# Mutating a minibinder against a GRAM domain-containing protein

The target was a GRAM domain-containing protein from Mesangiospermae.

Target sequence: MGRRMNKLGRKSPSFTYRVREHVRLGPKISETVKSKLSLGARIIQEGGRENIFKQMFGEREGEVMLKASQCYLSTTAGPIAGLLFISTDKVAFCSERPITCPSTTGEFIRAPYKVLIPIQKIKRVNQSENVNKPAQKYIEIVTEDDFEFWFMGFLRYEKAFKNLQKAISMSN

Starting binder: MTLEELEEELKKKFGIEKLKIKLTDKKVLVAPFPDDDGKKPSGYGIFNVPDSLSEEDKLLVIKHLAEIFLSQYRKKR

Co-folded model of the target and the binder:
């Protein structure tokens, strides 16, 4: 596709290509800069969602990642935006941004909020919706230890739920 | 305050009978402790707490994140 002409009046597919190449091949990011990046940006830098999943939550032999879905986890600190990973071994959530924590010095300490739920420990999964606002759909995961995790605001709700069912059926 | 004292405080606050906070080199695991050894708990929080923090600040961070996580626990009624 033709690009906007540069200042010299040249039409150049290589200009468009070079801009994308520089963004795609950006220099290696230092550990200090990585700590400030959103989860989405880290996924790009680390080469994909599967690589981040393995880095954060570990990998078991034979484990296959089925889906990574954008959503919110409902908590007493309010909804936490993040990414829900569904694999044949586990359901795992990582917040998009670190949570701000207190310190004795008054400076804020930032830590990612992460949850891991082994598939084999899921007692049941429920779909639900807000009666007054049907577009607000939820997935509830109940564990054998009586934890209740409420996920909401899925970008692709039906796909997320179907992959969760798939993961559970494959572990049975 | 010690990690053991924090565990007992959280157990009382949330009505959890068994709770374990494992502190490793690079992460903290918070979960109901399973009855049988070697099994993963049903669900747990994973927190990355910088090693450079004072022990007091580590406990503050752990407490803050654990309270958010344990609010997901529902007592049987």
């Amino acid at each position: 596709m033709g690009r906007r002409m540069n200042k010299l009046g040249r039409k150049s597919p290589s200009f468009t290509y070079r801009v994308r190449e520089h963004v795609r091949l950006g220099p290696k990011i230092s550990e200090t800069v990585k700590s400030k990046l959103s989860l989405g940006a880290r996924i790009i830098q680390e080469g994909g969602r599967e690589n981040i999943f393995k880095q954060m939550f570990g990998e078991r032999e034979g484990e296959v990642m089925l889906k990574a879905s954008q959503c919110y986890l409902s908590t007493t600190a309010g909804p936490i935006a993040g990414l829900l990973f569904i694999s044949t071994d586990k359901v795992a959530f990582c917040s998009e941004r670190p949570i701000t924590c207190p310190s004795t010095t008054g400076e804020f300490i930032r830590a990612p909020y992460k949850v891991l739920i082994p598939i084999q420990k899921i007692k049941r999964v429920n779909q639900s919706e807000n009666v007054n606002k049907p577009a607000q759909k939820y997935i509830e995961i109940v564990t054998e230890d009586d934890f209740e995790f409420w996920f909401m605001g899925f970008l692709r709700y039906e796909k997320a739920f179907k992959n969760l069912q798939k993961a559970i059926s494959m572990s049975n | 305050m010690t990690l053991e004292e924090l565990e007992e405080e959280l157990k009382k606050k949330f009505g959890i009978e068994k709770l374990k906070i494992k502190l490793t080199d690079k992460k903290v695991l918070v979960a109901p402790f399973p009855d049988d050894d070697g099994k993963k708990p049903s669900g747990y929080g994973i927190f990355n707490v910088p090693d450079s923090l004072s022990e007091e600040d580590k406990l503050l961070v752990i407490k803050h994140l654990a309270e958010i996580f344990l609010s997901q626990y529902r007592k049987k009624r």

All structures and outcomes here were predicted by computer, not measured.

1. Our model suggested that leucine in place of the binder's Gln72 greatly hindered recognition. Glutamine had hydrogen-bonded to the backbone of target Ser74 and paired its own backbone with target Glu148. Leucine kept neither bond and simply rested against target Thr75 and Phe149, so this spot probably suits a polar residue.

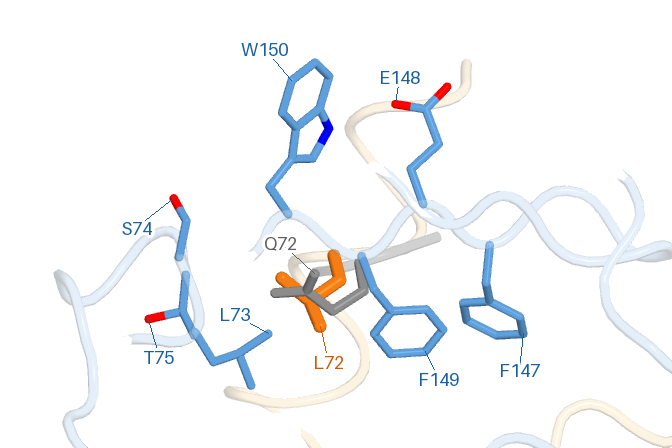
Leucine in place of Gln72 near target Ser74, Glu148 and Phe149, with the old side chain gray, the new one orange and target residues blue. Dashes in these pictures mark polar contacts in a single prediction; some don't hold up in repeat predictions, and the text doesn't count them.

2. With phenylalanine in place of His64, asparagine in place of Gln72 and lysine in place of Tyr73, the binder's predicted binding was essentially unchanged. Phe64 gave up a hydrogen bond to target Thr100 but still covered Cys101 and Pro102. Asn72, unlike leucine, preserved the pairing with target Glu148, and Lys73 bonded to the backbone of target Asp145. The starting binder remained the working design.

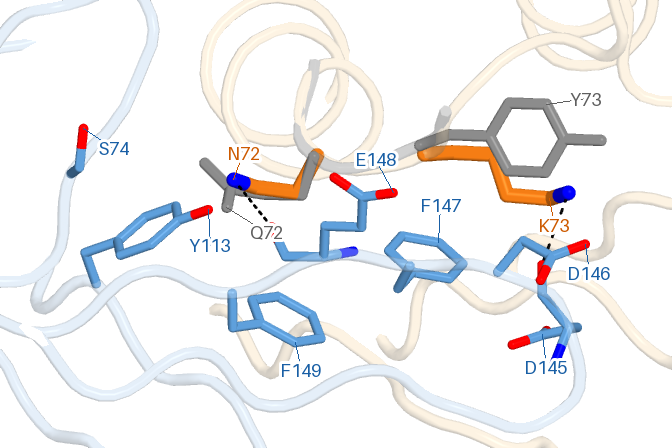
Asparagine in place of Gln72 and lysine in place of Tyr73, near target Asp145, Phe147 and Glu148.

3. Per the model, binding rose sharply with aspartate in place of Lys26, valine in place of Gly43 and phenylalanine in place of His64. The binder's Gly43 had only grazed the target, whereas valine nestled against target Ile117, Phe147 and Phe149. Asp26 made no lasting contact, and Phe64 again covered target Cys101 and Pro102. Filling the hydrophobic patch was the likeliest benefit, though valine was not tested alone. All three mutations entered the working design.

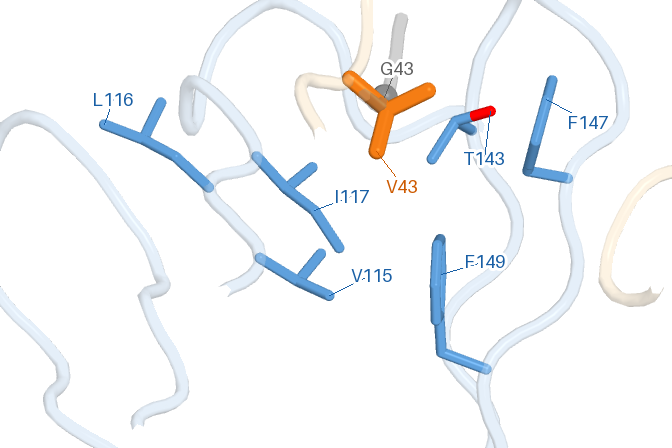
Valine in place of Gly43, near target Ile117, Phe147 and Phe149.

4. Swapping in histidine for Pro50, proline for Leu53 and asparagine for Leu70 gave a much weaker predicted binder. The binder's Pro50 and Leu53 had leaned on target Ile109, and its Leu70 on target Phe147. The replacements hardly reached the target, and the binder shifted, plausibly because it had lost hydrophobic footholds at both sites. The mutations were dropped.

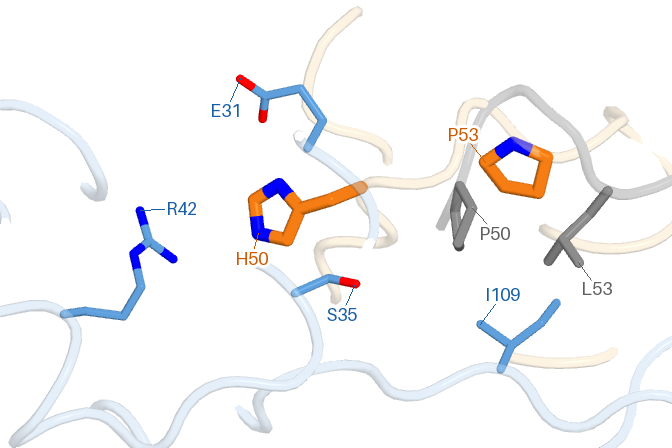
Histidine in place of Pro50 and proline in place of Leu53, near target Glu31 and Ile109, with the old binder overlaid on the new pose.

5. The model suggested that alanine in place of the binder's Val61 enhanced recognition. Valine had touched target Cys101 and Ile109, while alanine touched only Cys101. Losing a contact does not explain a gain, but a smaller side chain may have let the helix sit more comfortably. Ala61 joined the working design.

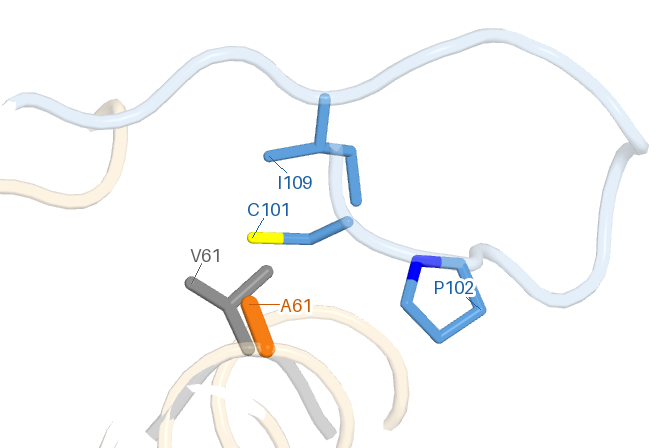
Alanine in place of Val61, near target Cys101 and Ile109.

6. When the binder took on threonine in place of Ser42, glycine in place of Ser71 and phenylalanine in place of Tyr73, the predicted result was weaker binding. Ser42 had anchored a hydrogen-bond network with target Thr143 and Asp145. Threonine made none of those bonds, perhaps because its extra methyl group fitted poorly. Gly71 lost touch with target Thr76, and Phe73 kept only target Phe147. None was retained.

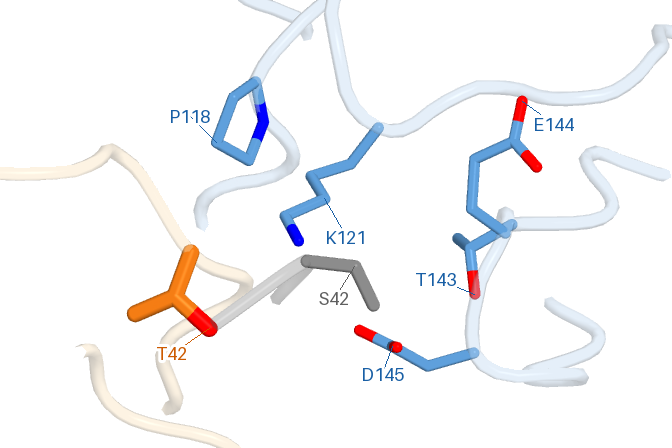
Threonine in place of Ser42, near target Lys121, Thr143 and Asp145.

7. Modelled binding moved neither up nor down with glutamate in place of the binder's Lys27. Lysine had lacked a regular partner, while glutamate formed a salt bridge with target Lys114. The binder also shifted, and its Ile46 left target Phe57, which may have offset the new attraction. The working design kept Lys27.

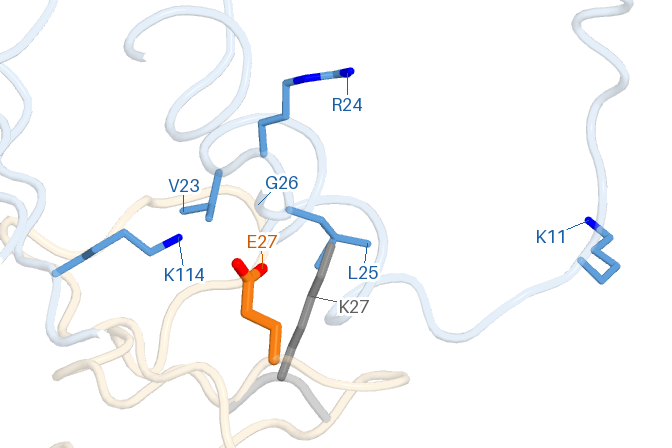
Glutamate in place of Lys27, near target Arg24 and Lys114.

8. Swapping in glutamate for Lys27, tyrosine for Phe33 and glutamate for Asn48 left predicted binding much like the working design's. The binder's Glu48 replaced a hydrogen bond to target Lys114 with salt bridges to target Arg42 and Lys114. Glu27 found no steady partner this time, Tyr33 lost phenylalanine's contact with target Asp145, and the pose shifted. The set was not adopted.

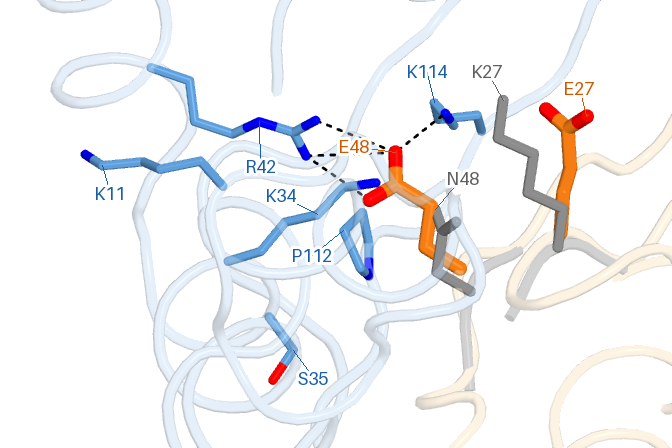
Glutamates in place of Asn48 and Lys27, near target Arg42, Pro112 and Lys114.

9. Our model suggested that threonine in place of Phe33, glutamine in place of Val43 and asparagine in place of Ile46 severely hindered recognition. The binder's Thr33 gained a hydrogen bond to target Asp145, but Gln43 abandoned valine's hydrophobic patch. Asn46 kept its backbone pairing with target Lys114 while losing isoleucine's hold on target Phe57 and Leu116. Polar amides were probably poor partners for these oily surfaces.

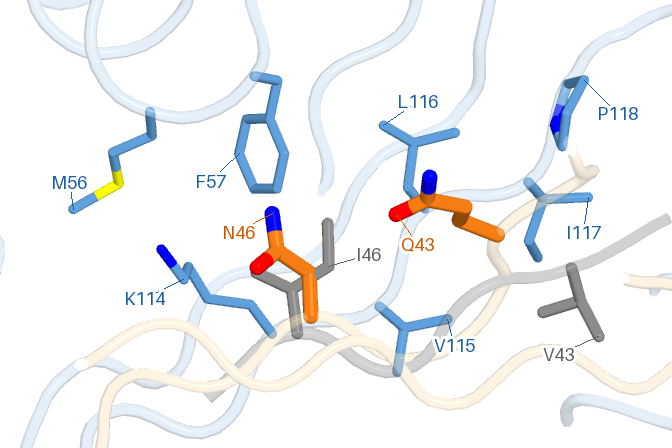
Asparagine in place of Ile46 and glutamine in place of Val43, near target Phe57, Leu116 and Ile117.

10. With tyrosine in place of the binder's Ala61, the expected result was a large loss of binding. The ring reached beyond target Cys101 to Ile109 and Ala111, while the binder's Asp57 lost contact with Ile109. Alanine, valine and tyrosine fared progressively worse with size, suggesting that space here was tight. Ala61 stayed.

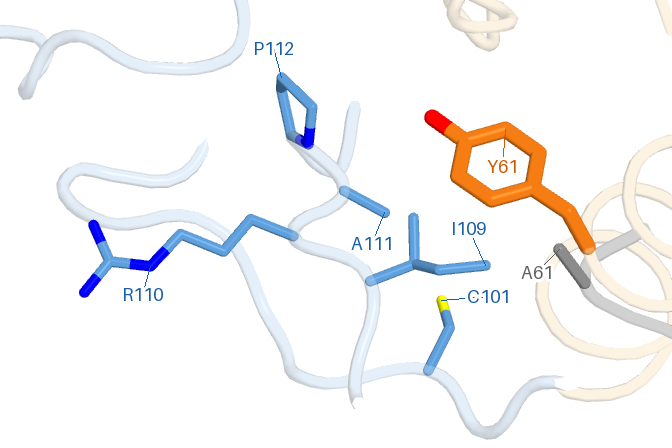
Tyrosine in place of Ala61, near target Cys101, Ile109 and Ala111.

11. Per the model, binding held level with phenylalanine in place of the binder's Tyr73. Both rings lay against target Asp146 and Phe147, so the hydroxyl appeared dispensable. This pointed to the two serine mutations as the likelier source of the loss in trial 6. The working design kept Tyr73.

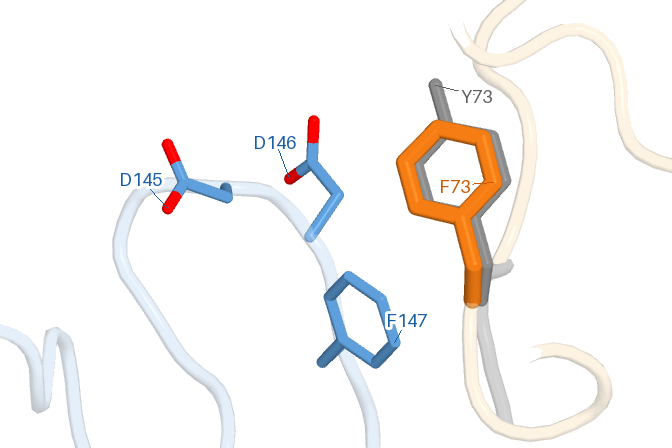
Phenylalanine in place of Tyr73, near target Asp146 and Phe147.

12. Swapping in tyrosine for Lys40, alanine for Phe69 and methionine for Leu70 produced a far weaker predicted binder. The binder's Phe69 had sat against target Val115, Phe147 and Phe149, a cluster that alanine was probably too small to fill. Tyr40 traded a backbone hydrogen bond with target Lys121 for contact with target Arg60, while Met70 still touched Phe147. The binder shifted, and its Ser42 lost part of its network. All three were discarded.

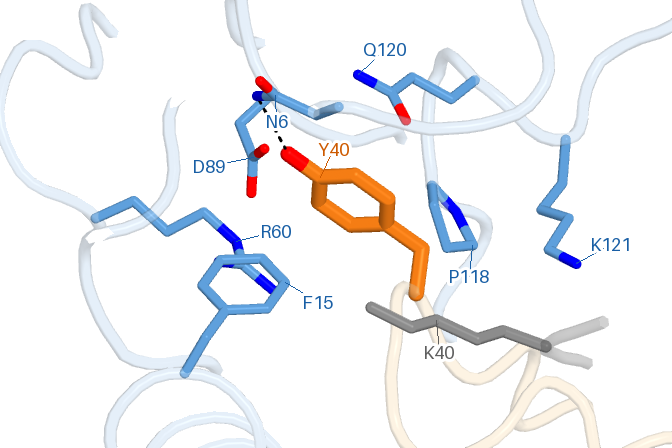
Tyrosine in place of Lys40, near target Arg60 and Lys121, with the old binder overlaid on the new pose.

13. The model suggested that arginine in place of Pro32, valine in place of Asp57 and isoleucine in place of Phe69 strongly hindered recognition. The binder's Arg32 kept target Phe147 and added Asp145, but Val57 lost aspartate's hydrogen bonds to target Thr104. Ile69, though hydrophobic, no longer reached target Phe147 or Phe149. Either loss could have mattered, and the working design stood.

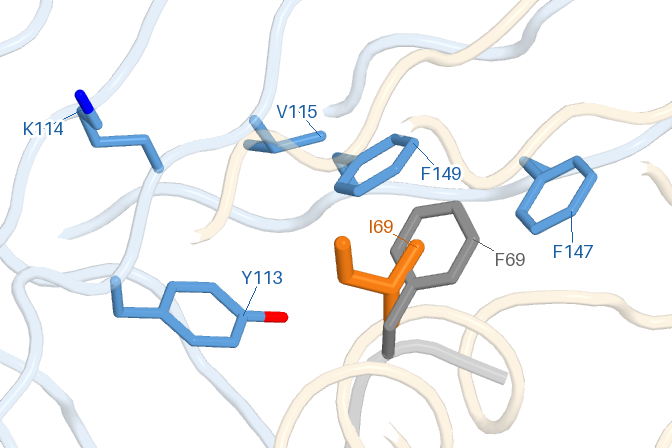
Isoleucine in place of Phe69, near target Val115, Phe147 and Phe149.

14. When the binder took on lysine in place of Thr24, no real change in binding was predicted. Neither side chain made lasting contact with the target, so the added charge presumably had little to act on. Thr24 was retained.

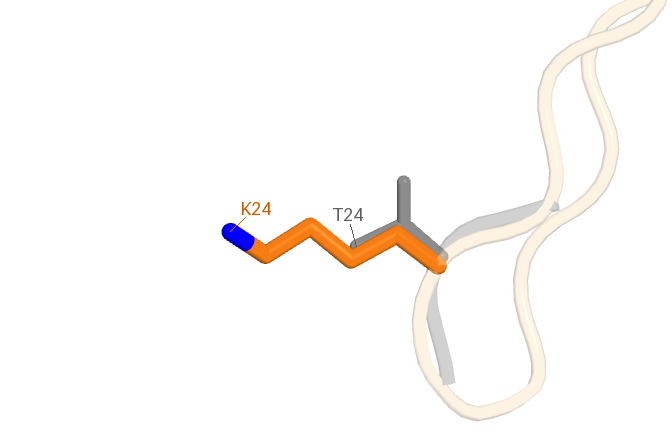
Lysine in place of Thr24, with no target residue near enough to draw.

15. Modelled binding fell steeply with tyrosine in place of Phe47, methionine in place of Ile68 and alanine in place of Lys76. The binder's Tyr47 still met target Tyr113, Met68 exchanged target Ala77 for Ile99, and Ala76 lost a glancing contact with target Asp146. These modest changes did not readily explain the drop, although the binder's Lys40 and Ser42 also lost hydrogen bonds. None was carried forward.

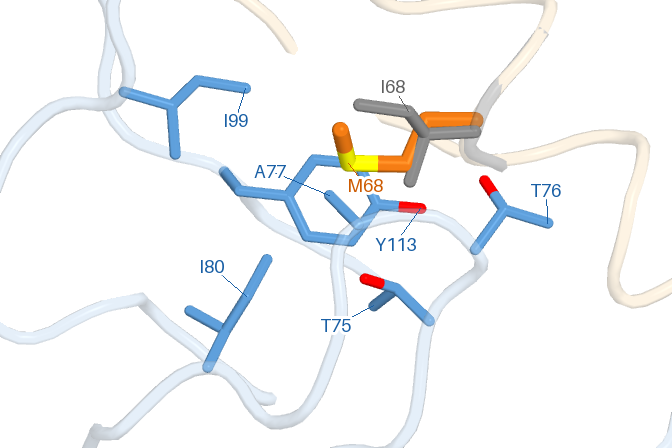
Methionine in place of Ile68, near target Ala77, Ile99 and Tyr113.

16. Swapping in glutamate for the binder's Asn48 left predicted binding about equal to the working design's. As in trial 8, salt bridges to target Arg42 and Lys114 replaced asparagine's hydrogen bond. The cost of drawing charged groups away from water may have cancelled their attraction, and Asn48 stayed.

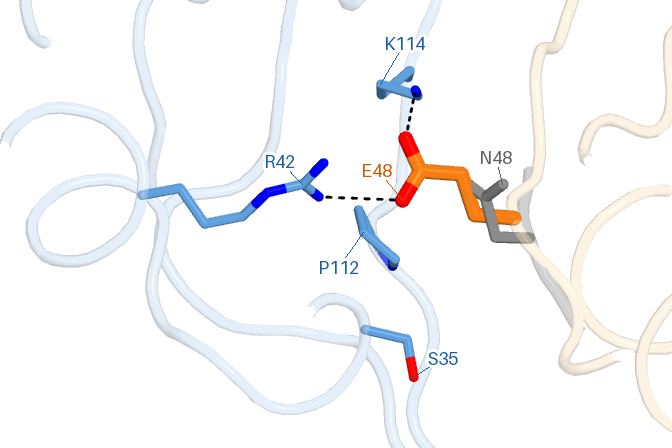
Glutamate in place of Asn48, near target Arg42 and Lys114.

The best design came from trial 5 and carried Asp26, Val43, Ala61 and Phe64. It was predicted to bind far better than the starting binder, with a confidently modelled interface.

Final binder: MTLEELEEELKKKFGIEKLKIKLTDDKVLVAPFPDDDGKKPSVYGIFNVPDSLSEEDKLLAIKFLAEIFLSQYRKKR

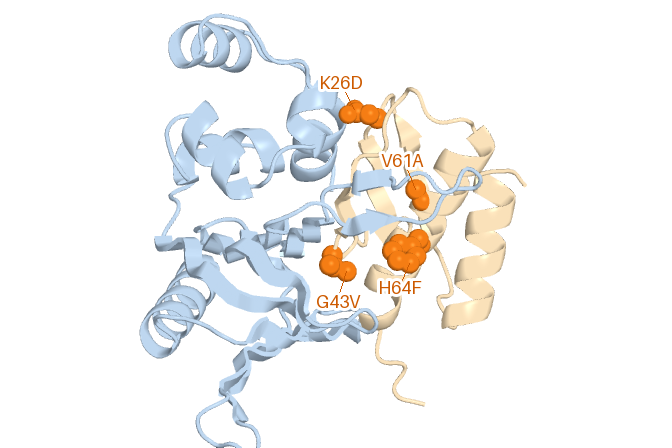
The final complex, with the target pale blue, the binder pale orange and side chains that differ from the start as orange spheres.

For this target, the predictions favor hydrophobic side chains around its Phe147 and Phe149, notably the binder's Val43 and aromatic Phe69, with Leu70 alongside. They also favor binder Ile46 against target Phe57 and Leu116, Leu53 against target Ile109, and a small residue at binder position 61, facing target Cys101.

The favored polar anchors are binder Ser42 for target Thr143 and Asp145, binder Asp57 for target Thr104, and an amide at binder position 72, beside target Glu148. Apart from positions 61 and 72, these preferences rest on grouped mutations and are less certain.

The predictions argue against bulk at binder position 61, leucine at 72, smaller side chains at 69, and polar replacements at 43 and 46. Extra salt bridges to target Lys114 brought no computed gain.